Engineer: A tyrosine on one of its strands marks the binding site of our target, an aldo/keto reductase from Propionibacteriales.

Target: MEYRRLGRLGHESSVLIYGAASLWEVTPDVAEASVTAALDAGVNHIDTAASYGVSEERLGGFMPAIRDRVFLASKTNERDAEAAWASINRSLERLRTDRLDLIQLHEVHNQELLDQVTGPGGALEALVRAREEGMVGEARAELSADEAAAVLDALPHEDYQSVYNEKMPI

Starting binder, a 64-residue minibinder: KILIIDVSYNGKVTRAMFRALDDEPLSDEEILEVIEPFAKAMTKAFNPDDDDDDSPTISYYIVD

Modelled complex:
């Protein structure tokens, strides 16, 4: 497995990321076997989301045992600050961890959504608050208002989203 | 690109999904470097007693 530094984040990430969307509708035993096998293959980066069915809950079943071995990222689909804050706290609860390495705004694929999340009372305010309260990685110093904008620039390409929704059974 | 690995064992299919860091194209060598150790780990997970006749079937494909 090849590893690359995540720029100013300081984490040496595996070049392959475990896409925990695959855990949408699986049993606890299947989830643990699949993730453990990926970690044994040298993967140290897990990407999940609040909207991935039972994914966060399944990961939570063994997260305390693996938390220090992985870079853990999740996402919220909520667009306003209050709902996004509740979503982040629910993700921490489901994942059974007090901290994410990265929180992302999920599927911001047009200017209207970007204006909504970055505007007054938008979901970006919740991401900034989560960093200030230590709910997301301070080792990265990444969730100021400027760093949250950089996270938005890294959102998945629409082709990925189309392929994901149309071709993969979840 | 997304790498999908399907593991079939005892009539059940387990799916794992992997994507590239930084959205870079994955080389065939990089893909094989995860498939082989992942397949070995899943085989051990489903067959911890090392019964050679009871191995999972593993397939993979790439989605753009």
């Amino acid at each position: 497995m090849e590893y690359r530094r995540l720029g100013r984040l300081g984490h040496e990430s595996s070049v392959l990321i475990y896409g925990a969307a695959s855990l949408w509708e699986v049993t606890p035993d299947v989830a643990e076997a699949s993730v453990t096998a990926a970690l044994d293959a040298g993967v140290n980066h897990i990407d999940t989301a609040a909207s991935y069915g039972v994914s966060e809950e399944r990961l939570g079943g063994f997260m305390p045992a693996i938390r220090d071995r992985v870079f853990l990222a999740s996402k919220t689909n909520e667009r306003d600050a209050e709902a996004a804050w509740a979503s982040i706290n629910r993700s921490l609860e489901r994942l059974r961890t007090d901290r994410l390495d990265l929180i992302q705004l999920h599927e911001v694929h047009n200017q209207e959504l970007l204006d909504q999340v970055t505007g007054p009372g938008g979901a970006l305010e919740a991401l900034v608050r989560a960093r200030e309260e230590g709910m997301v990685g301070e080792a990265r110093a990444e969730l100021s208002a400027d760093e949250a904008a950089a996270v938005l620039d890294a959102l998945p390409h629409e082709d990925y989203q189309s392929v994901y929704n149309e071709k993969m059974p979840i | 690109k997304i790498l999908i690995i399907d593991v079939s064992y005892n009539g059940k299919v387990t799916r794992a999904m992997f994507r590239a860091l930084d959205d870079e194209p994955l080389s065939d060598e990089e893909i094989l470097e995860v498939i082989e150790p992942f397949a070995k780990a899943m085989t051990k997970a489903f067959n911890p007693d090392d019964d050679d006749d009871d191995s999972p079937t593993i397939s993979y494909y790439i989605v753009d």

Analyst: Every structure and outcome here is computed, with no binding measurements behind it. The binder's second strand pairs with the target's backbone near that tyrosine, Tyr18, while its helix lies against a target helix. Mutated residues are always the binder's, and the residues they touch are the target's.

Engineer: The first design has histidine in place of Thr14, tyrosine in place of Phe38 and glutamine in place of Ala41. Thr14, on the strand, touches Val30; the two helix residues touch Ala37. Does binding get worse or better?

Analyst: Far better, by prediction, making this the best design so far. The pose shifts, His14 and Tyr38 both hydrogen-bond to the target's Ser34, and Gln41 reaches Asp40. Giving that serine polar partners plausibly helps, though no mutation is isolated.

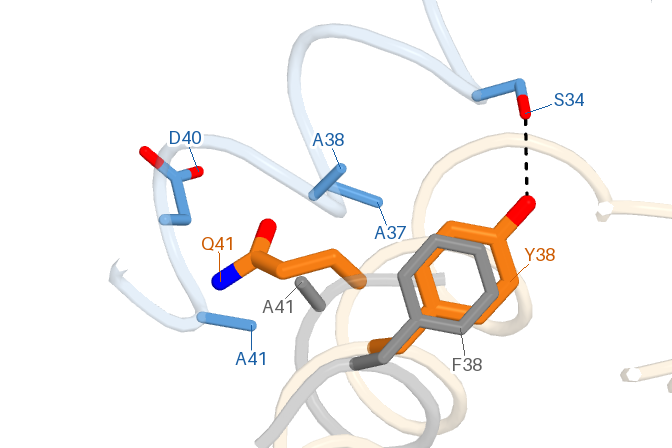
Tyrosine in place of Phe38 and glutamine in place of Ala41 near Ser34, Ala37 and Asp40, with old side chains gray, new ones orange and target residues blue. In every panel, a dashed line is a polar contact in that particular model; the description keeps to bonds found in a majority of the models.

Engineer: Building on that, take lysine in place of Arg15, methionine in place of Arg19, aspartate in place of Glu24 and tryptophan in place of Tyr38. Arg19 and Glu24 form salt bridges with Asp47 and Arg4. Is this a stronger partner?

Analyst: No, a far weaker one is predicted. The Asp47 bridge goes, and although Trp38 bonds to Ser34, His14 no longer does. The larger ring may crowd it out.

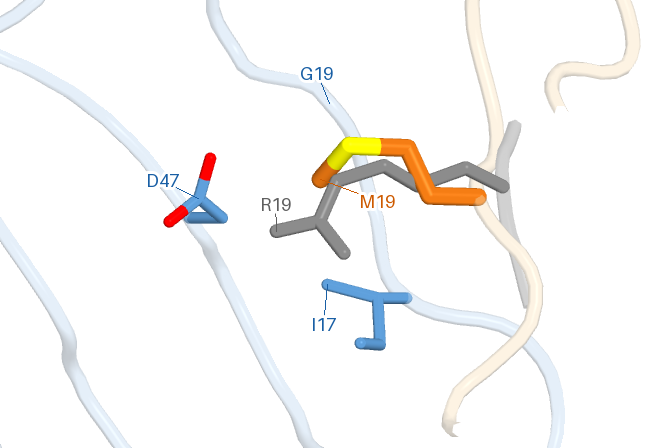
Methionine in place of Arg19 near Ile17 and Asp47, with the old binder laid onto the new pose.

Engineer: How would binding shift with glycine in place of Ala16, methionine in place of Leu21, lysine in place of Glu24 and serine in place of Met42? Leu21, in a loop, nestles against Leu6, Val15 and Ile17; Met42 covers Ala33, Ser34 and Ala37.

Analyst: It would likely weaken greatly. Met21 keeps the leucine's contacts, but Lys24 loses Arg4, Ser42 hardly reaches the target, and the pose moves. Lost charge pairing and packing could both contribute.

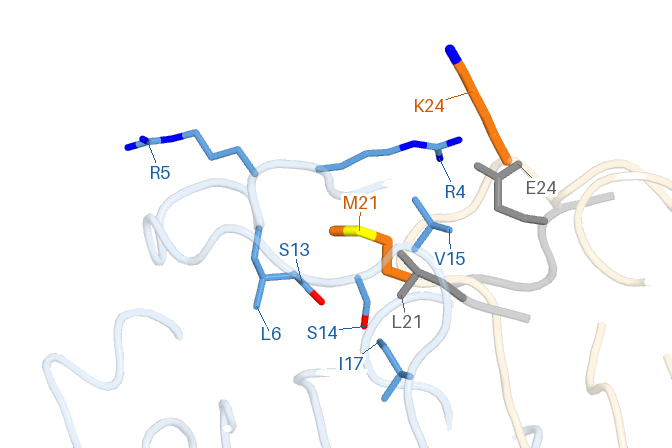
Methionine in place of Leu21 and lysine in place of Glu24 near Arg4, Leu6 and Val15.

Engineer: Is complex formation favoured by leucine in place of Arg15, asparagine in place of Asp23 and methionine in place of Tyr38? Of these, only Tyr38 makes substantial contact, around Ser34.

Analyst: Heavily disfavoured in the prediction, with no reliable pose. Methionine lacks the tyrosine's ring and hydroxyl, which may be the cause.

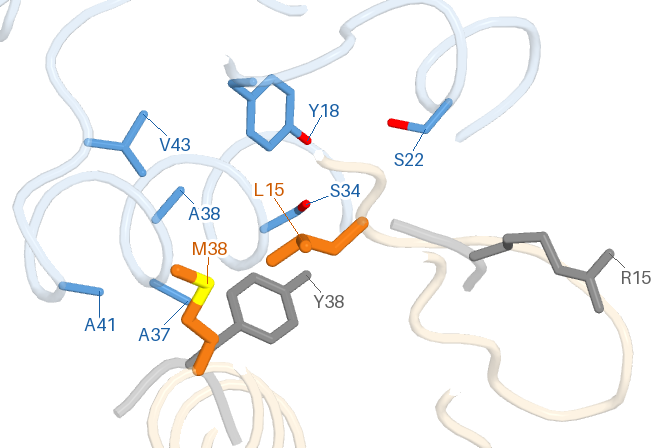
Methionine in place of Tyr38 and leucine in place of Arg15 near Ser22, Ser34 and Ala37.

Engineer: Worse or better with asparagine in place of Met17, asparagine in place of Asp23 and arginine in place of Gln41? Met17 bonds to Gly19 and Ser22, and Gln41 touches Asp40.

Analyst: Most likely neither, by prediction. Asn17 keeps both bonds, which use its backbone, and Arg41 forms a salt bridge with Asp40 for no net gain.

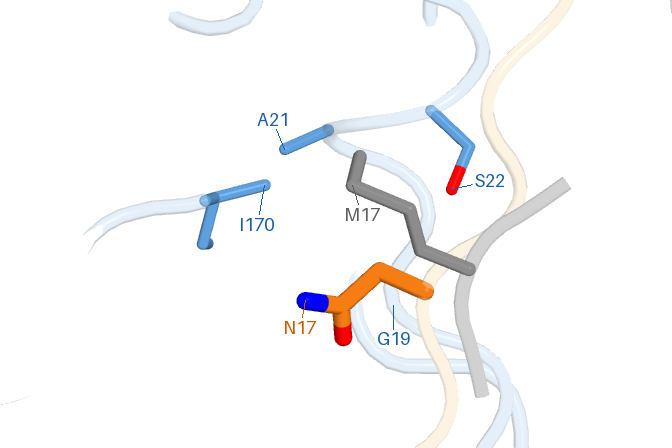
Asparagine in place of Met17 near Gly19, Ala21 and Ser22.

Engineer: Do tyrosine in place of Arg19, glycine in place of Asp23 and tyrosine in place of Pro37 make a stronger partner? Arg19 pairs with Asp47, and Pro37 touches the target's Ala41.

Analyst: No, an equivalent one is expected. Tyr19 keeps the backbone pairing with Ile17 and hydrogen-bonds to Asp47, while Tyr37 still touches Ala41. The salt bridge appears replaceable.

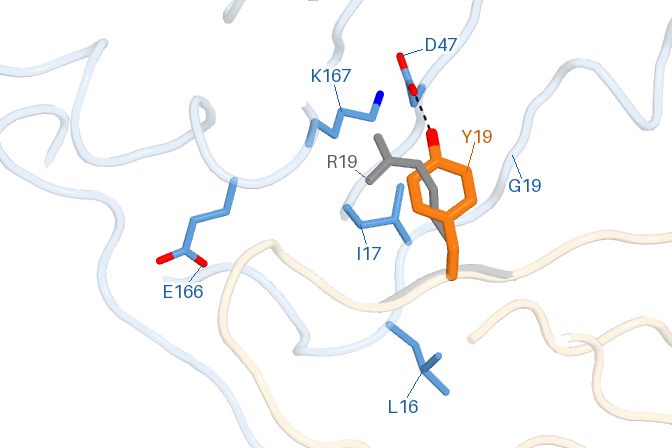
Tyrosine in place of Arg19 near Ile17, Gly19 and Asp47.

Engineer: How would binding shift with phenylalanine in place of His14, glutamate in place of Met17 and phenylalanine in place of Tyr38? His14 and Tyr38 bond to Ser34, Met17 to Ser22.

Analyst: It is predicted to weaken sharply. Phe14 gains Leu23 and Val26, but all those hydrogen bonds vanish. Extra hydrophobic contact apparently cannot compensate.

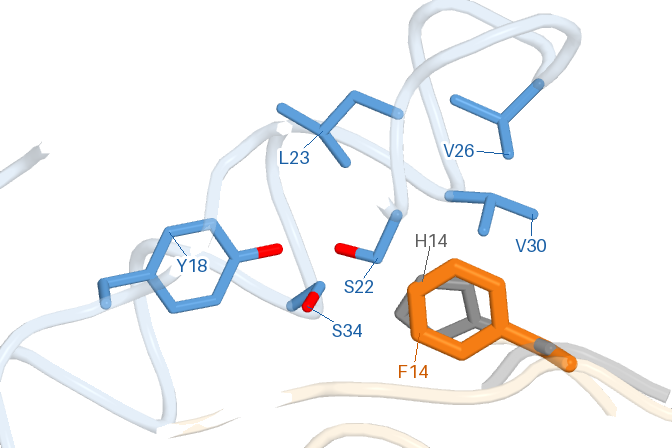
Phenylalanine in place of His14 near Leu23, Val26 and Ser34.

Engineer: Is the complex favoured by phenylalanine in place of His14, glutamate in place of Met17, glutamate in place of Arg19 and threonine in place of Asp22? That loop aspartate pairs with Arg140, as Arg19 does with Asp47.

Analyst: Disfavoured, the prediction says. Both salt bridges go, Phe14 cannot bond to Ser34, and Glu19 sits near Asp47, where like charges probably repel.

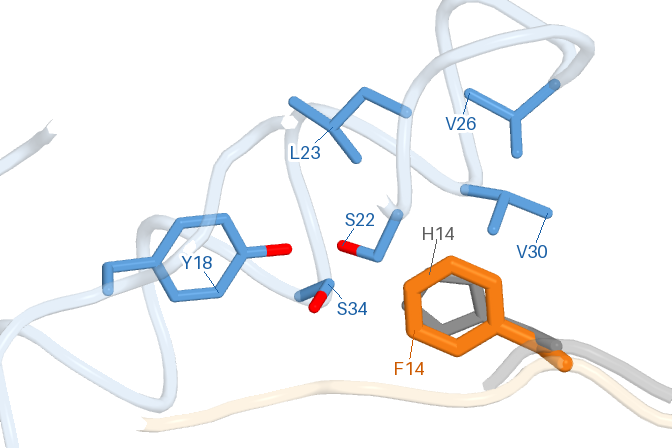
Phenylalanine in place of His14 near Val26, Val30 and Ser34.

Engineer: Worse or better with valine in place of Phe18, arginine in place of Leu26 and glutamine in place of Glu30? Phe18 rests against Tyr18, Ala38 and Val43, and Leu26 against Val15.

Analyst: Far worse, as modelled, and no dependable pose emerges. Valine may underfill that hydrophobic patch, and arginine brings charge to a nonpolar contact.

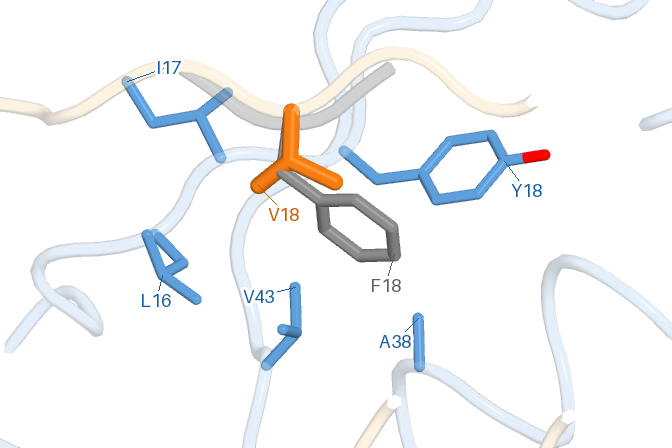
Valine in place of Phe18 near Tyr18, Ala38 and Val43.

Engineer: Do tyrosine in place of His14, valine in place of Ala16 and asparagine in place of Ile31 give a stronger partner? His14 bonds to Ser34, Ala16 grazes Tyr18, and Ile31 touches Leu16.

Analyst: No, a weaker one is expected. Val16 packs against Tyr18, but Tyr14 retains only Val30, and Asn31 scarcely meets Leu16. Those losses seem to outweigh the gain.

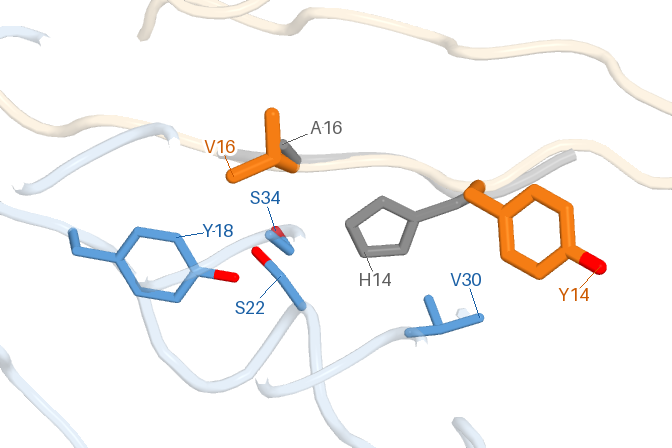
Tyrosine in place of His14 and valine in place of Ala16 near Tyr18 and Val30, with the old binder laid onto the new pose.

Engineer: How would binding shift with phenylalanine in place of His14, glutamate in place of Met17, glutamine in place of Arg19 and aspartate in place of Glu24? The originals engage Ser34, Ser22, Asp47 and Arg4, respectively.

Analyst: It is computed to weaken greatly. Asp24 keeps its salt bridge, but the other three polar links disappear. The contacts don't explain why this falls further than the design with Glu19.

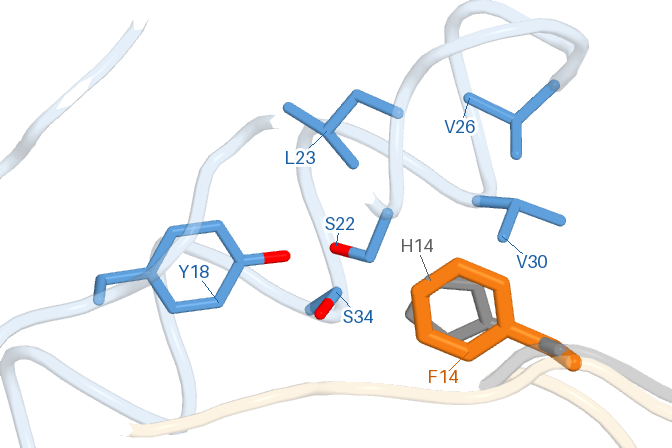
Phenylalanine in place of His14 near Ser22, Val30 and Ser34.

Engineer: Is the complex favoured by serine in place of His14, methionine in place of Arg19, glutamine in place of Leu21 and glycine in place of Tyr38? These cover both Ser34 partners, the Asp47 bridge and the packing around Leu6.

Analyst: Strongly disfavoured, by prediction, without a trustworthy pose. Several anchors go together, so blame cannot be assigned.

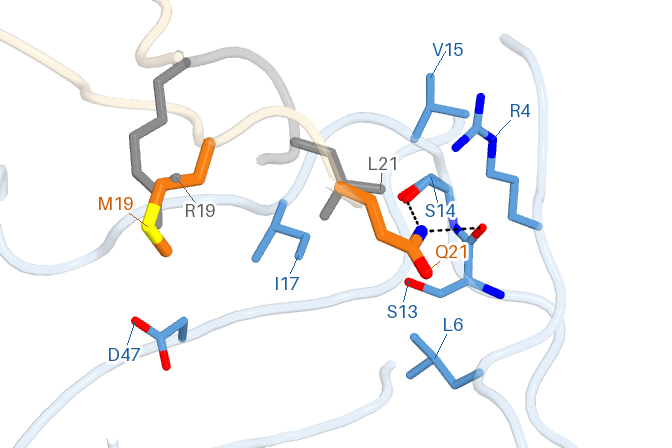
Glutamine in place of Leu21 and methionine in place of Arg19 near Leu6, Ile17 and Asp47.

Engineer: Worse or better with lysine in place of Arg19, serine in place of Asp22 and alanine in place of Glu30? The first two pair with Asp47 and Arg140; Glu30 only brushes Glu2.

Analyst: Predicted to be worse. Lys19 keeps the bridge but approaches the target's Lys75, and Ser22 on the binder loses Arg140. Either could be costly.

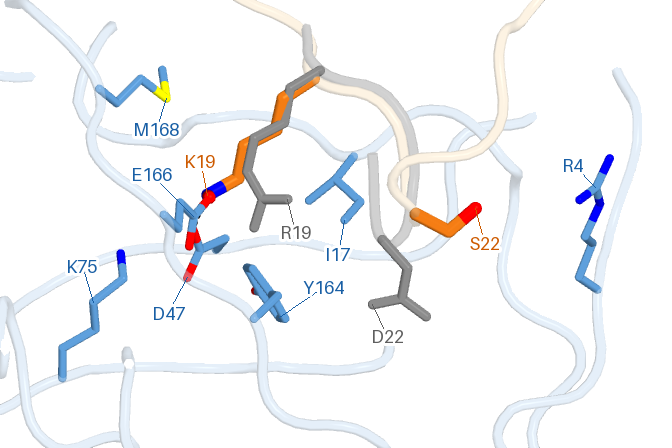
Lysine in place of Arg19 and serine in place of Asp22 near Arg4, Asp47 and Lys75.

Engineer: Do histidine in place of Ala16, lysine in place of Phe18, valine in place of Leu26 and aspartate in place of Tyr38 make a stronger partner? Phe18 and Tyr38 both pack against Ala38.

Analyst: No, the prediction is far weaker, with no convincing pose. Burying charges where aromatic rings sat is probably expensive.

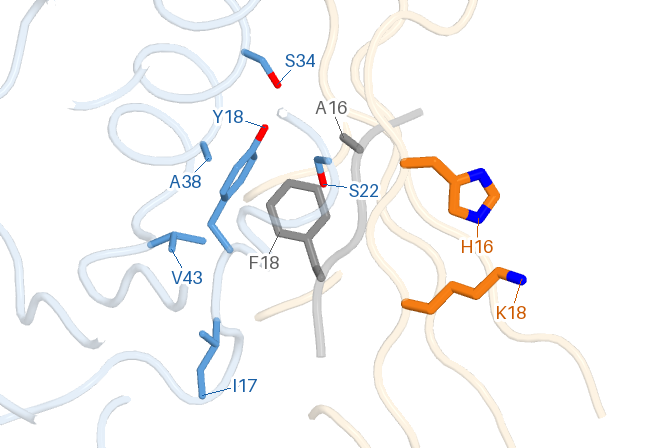
Lysine in place of Phe18 and histidine in place of Ala16 near Tyr18 and Val43, with the variant laid onto the earlier pose.

Engineer: How would binding shift with tyrosine in place of Glu24, asparagine in place of Tyr38, leucine in place of Gln41 and glutamine in place of Met42? Glu24 pairs with Arg4; the others surround Ala37.

Analyst: Modelled binding weakens greatly, and the pose is uncertain. Smaller or more polar residues at 38 and 42 may cover the target's alanines poorly.

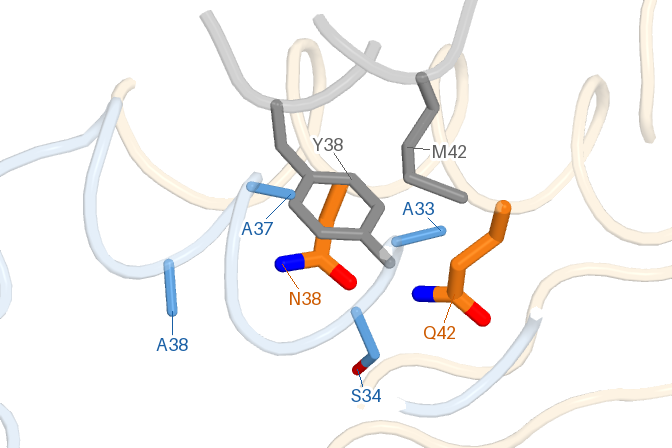
Asparagine in place of Tyr38 and glutamine in place of Met42 near Ala33, Ser34 and Ala37.

Engineer: Is the complex favoured by valine in place of His14, lysine in place of Arg19, threonine in place of Asp22 and phenylalanine in place of Tyr38? The originals bond to Ser34, Asp47 and Arg140.

Analyst: Heavily disfavoured, as computed. Lys19 holds Asp47, but Arg140 is released and neither Val14 nor Phe38 can bond to Ser34, again suggesting that serine matters.

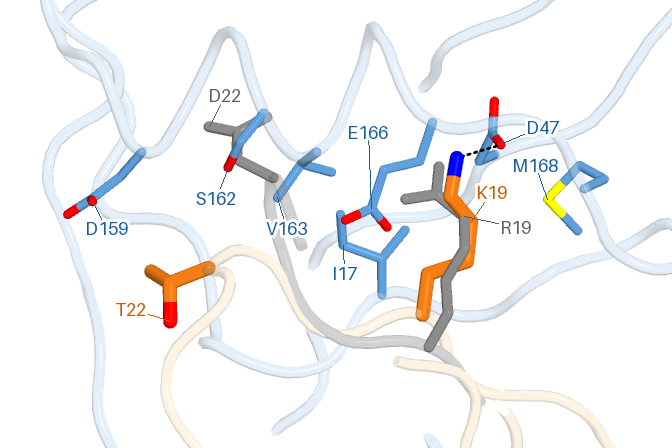
Lysine in place of Arg19 and threonine in place of Asp22 near Ile17, Asp47 and Met168.

Engineer: Worse or better with glutamine in place of Arg19, isoleucine in place of Leu26, alanine in place of Pro37 and valine in place of Ala45? The originals meet Asp47, Val15, Ala41 and, faintly, Ala33.

Analyst: Better, by prediction, so these mutations are kept. Gln19 gives up Asp47 but retains the backbone pairing. Ile26 packs against Leu16, the binder's Ala37 meets the target's Ala37, and Val45 reaches Asp29 and Val30. Improved packing may be responsible, though no single mutation can be credited.

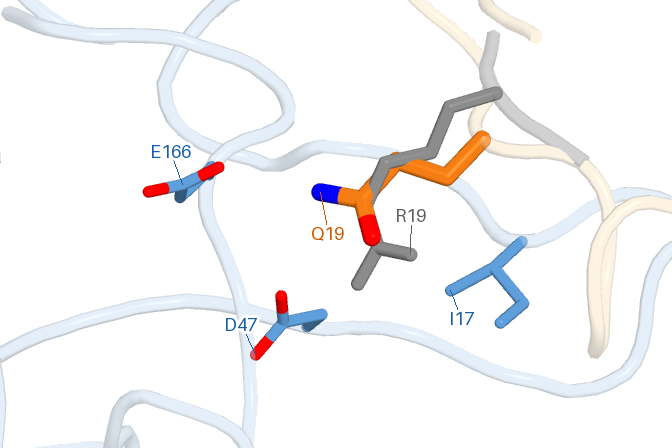
Glutamine in place of Arg19 near Ile17 and Asp47.

Engineer: Which design is best overall?

Analyst: That last one, predicted to bind far better than the start: KILIIDVSYNGKVHRAMFQALDDEPISDEEILEVIEAYAKQMTKVFNPDDDDDDSPTISYYIVD

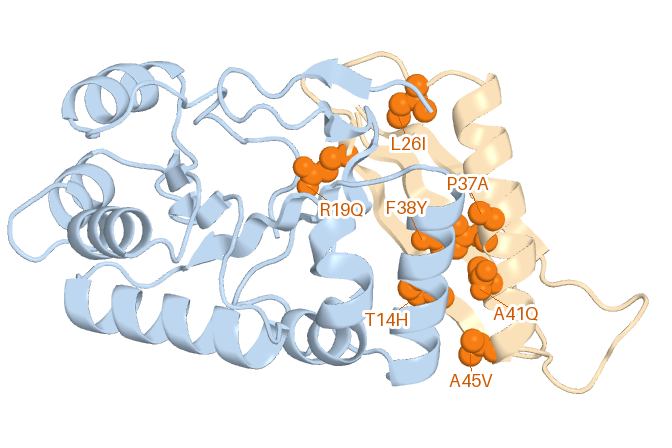
The final complex, target pale blue and binder pale orange, with side chains that differ from the start as orange spheres.

Engineer: What does this target want from a binder?

Analyst: The predictions favour backbone pairing from binder positions 17, 19 and 21 to the target's Gly19, Ile17 and Val15, with His14 and Tyr38 combining packing and hydrogen bonds at Ser34. They favour aromatic Phe18 on the patch around Tyr18, hydrophobic side chains at 21, 26, 42 and 45, and acidic Glu24 facing Arg4. Positions 23, 37 and 41 look more tolerant, and 19 needs no positive charge.

Every design that replaces His14, Phe18, Asp22 or Tyr38 is predicted to bind worse, though always alongside other mutations. The predictions argue against losing the Ser34 bonds, putting charges on the hydrophobic patches, or placing an acid beside Asp47.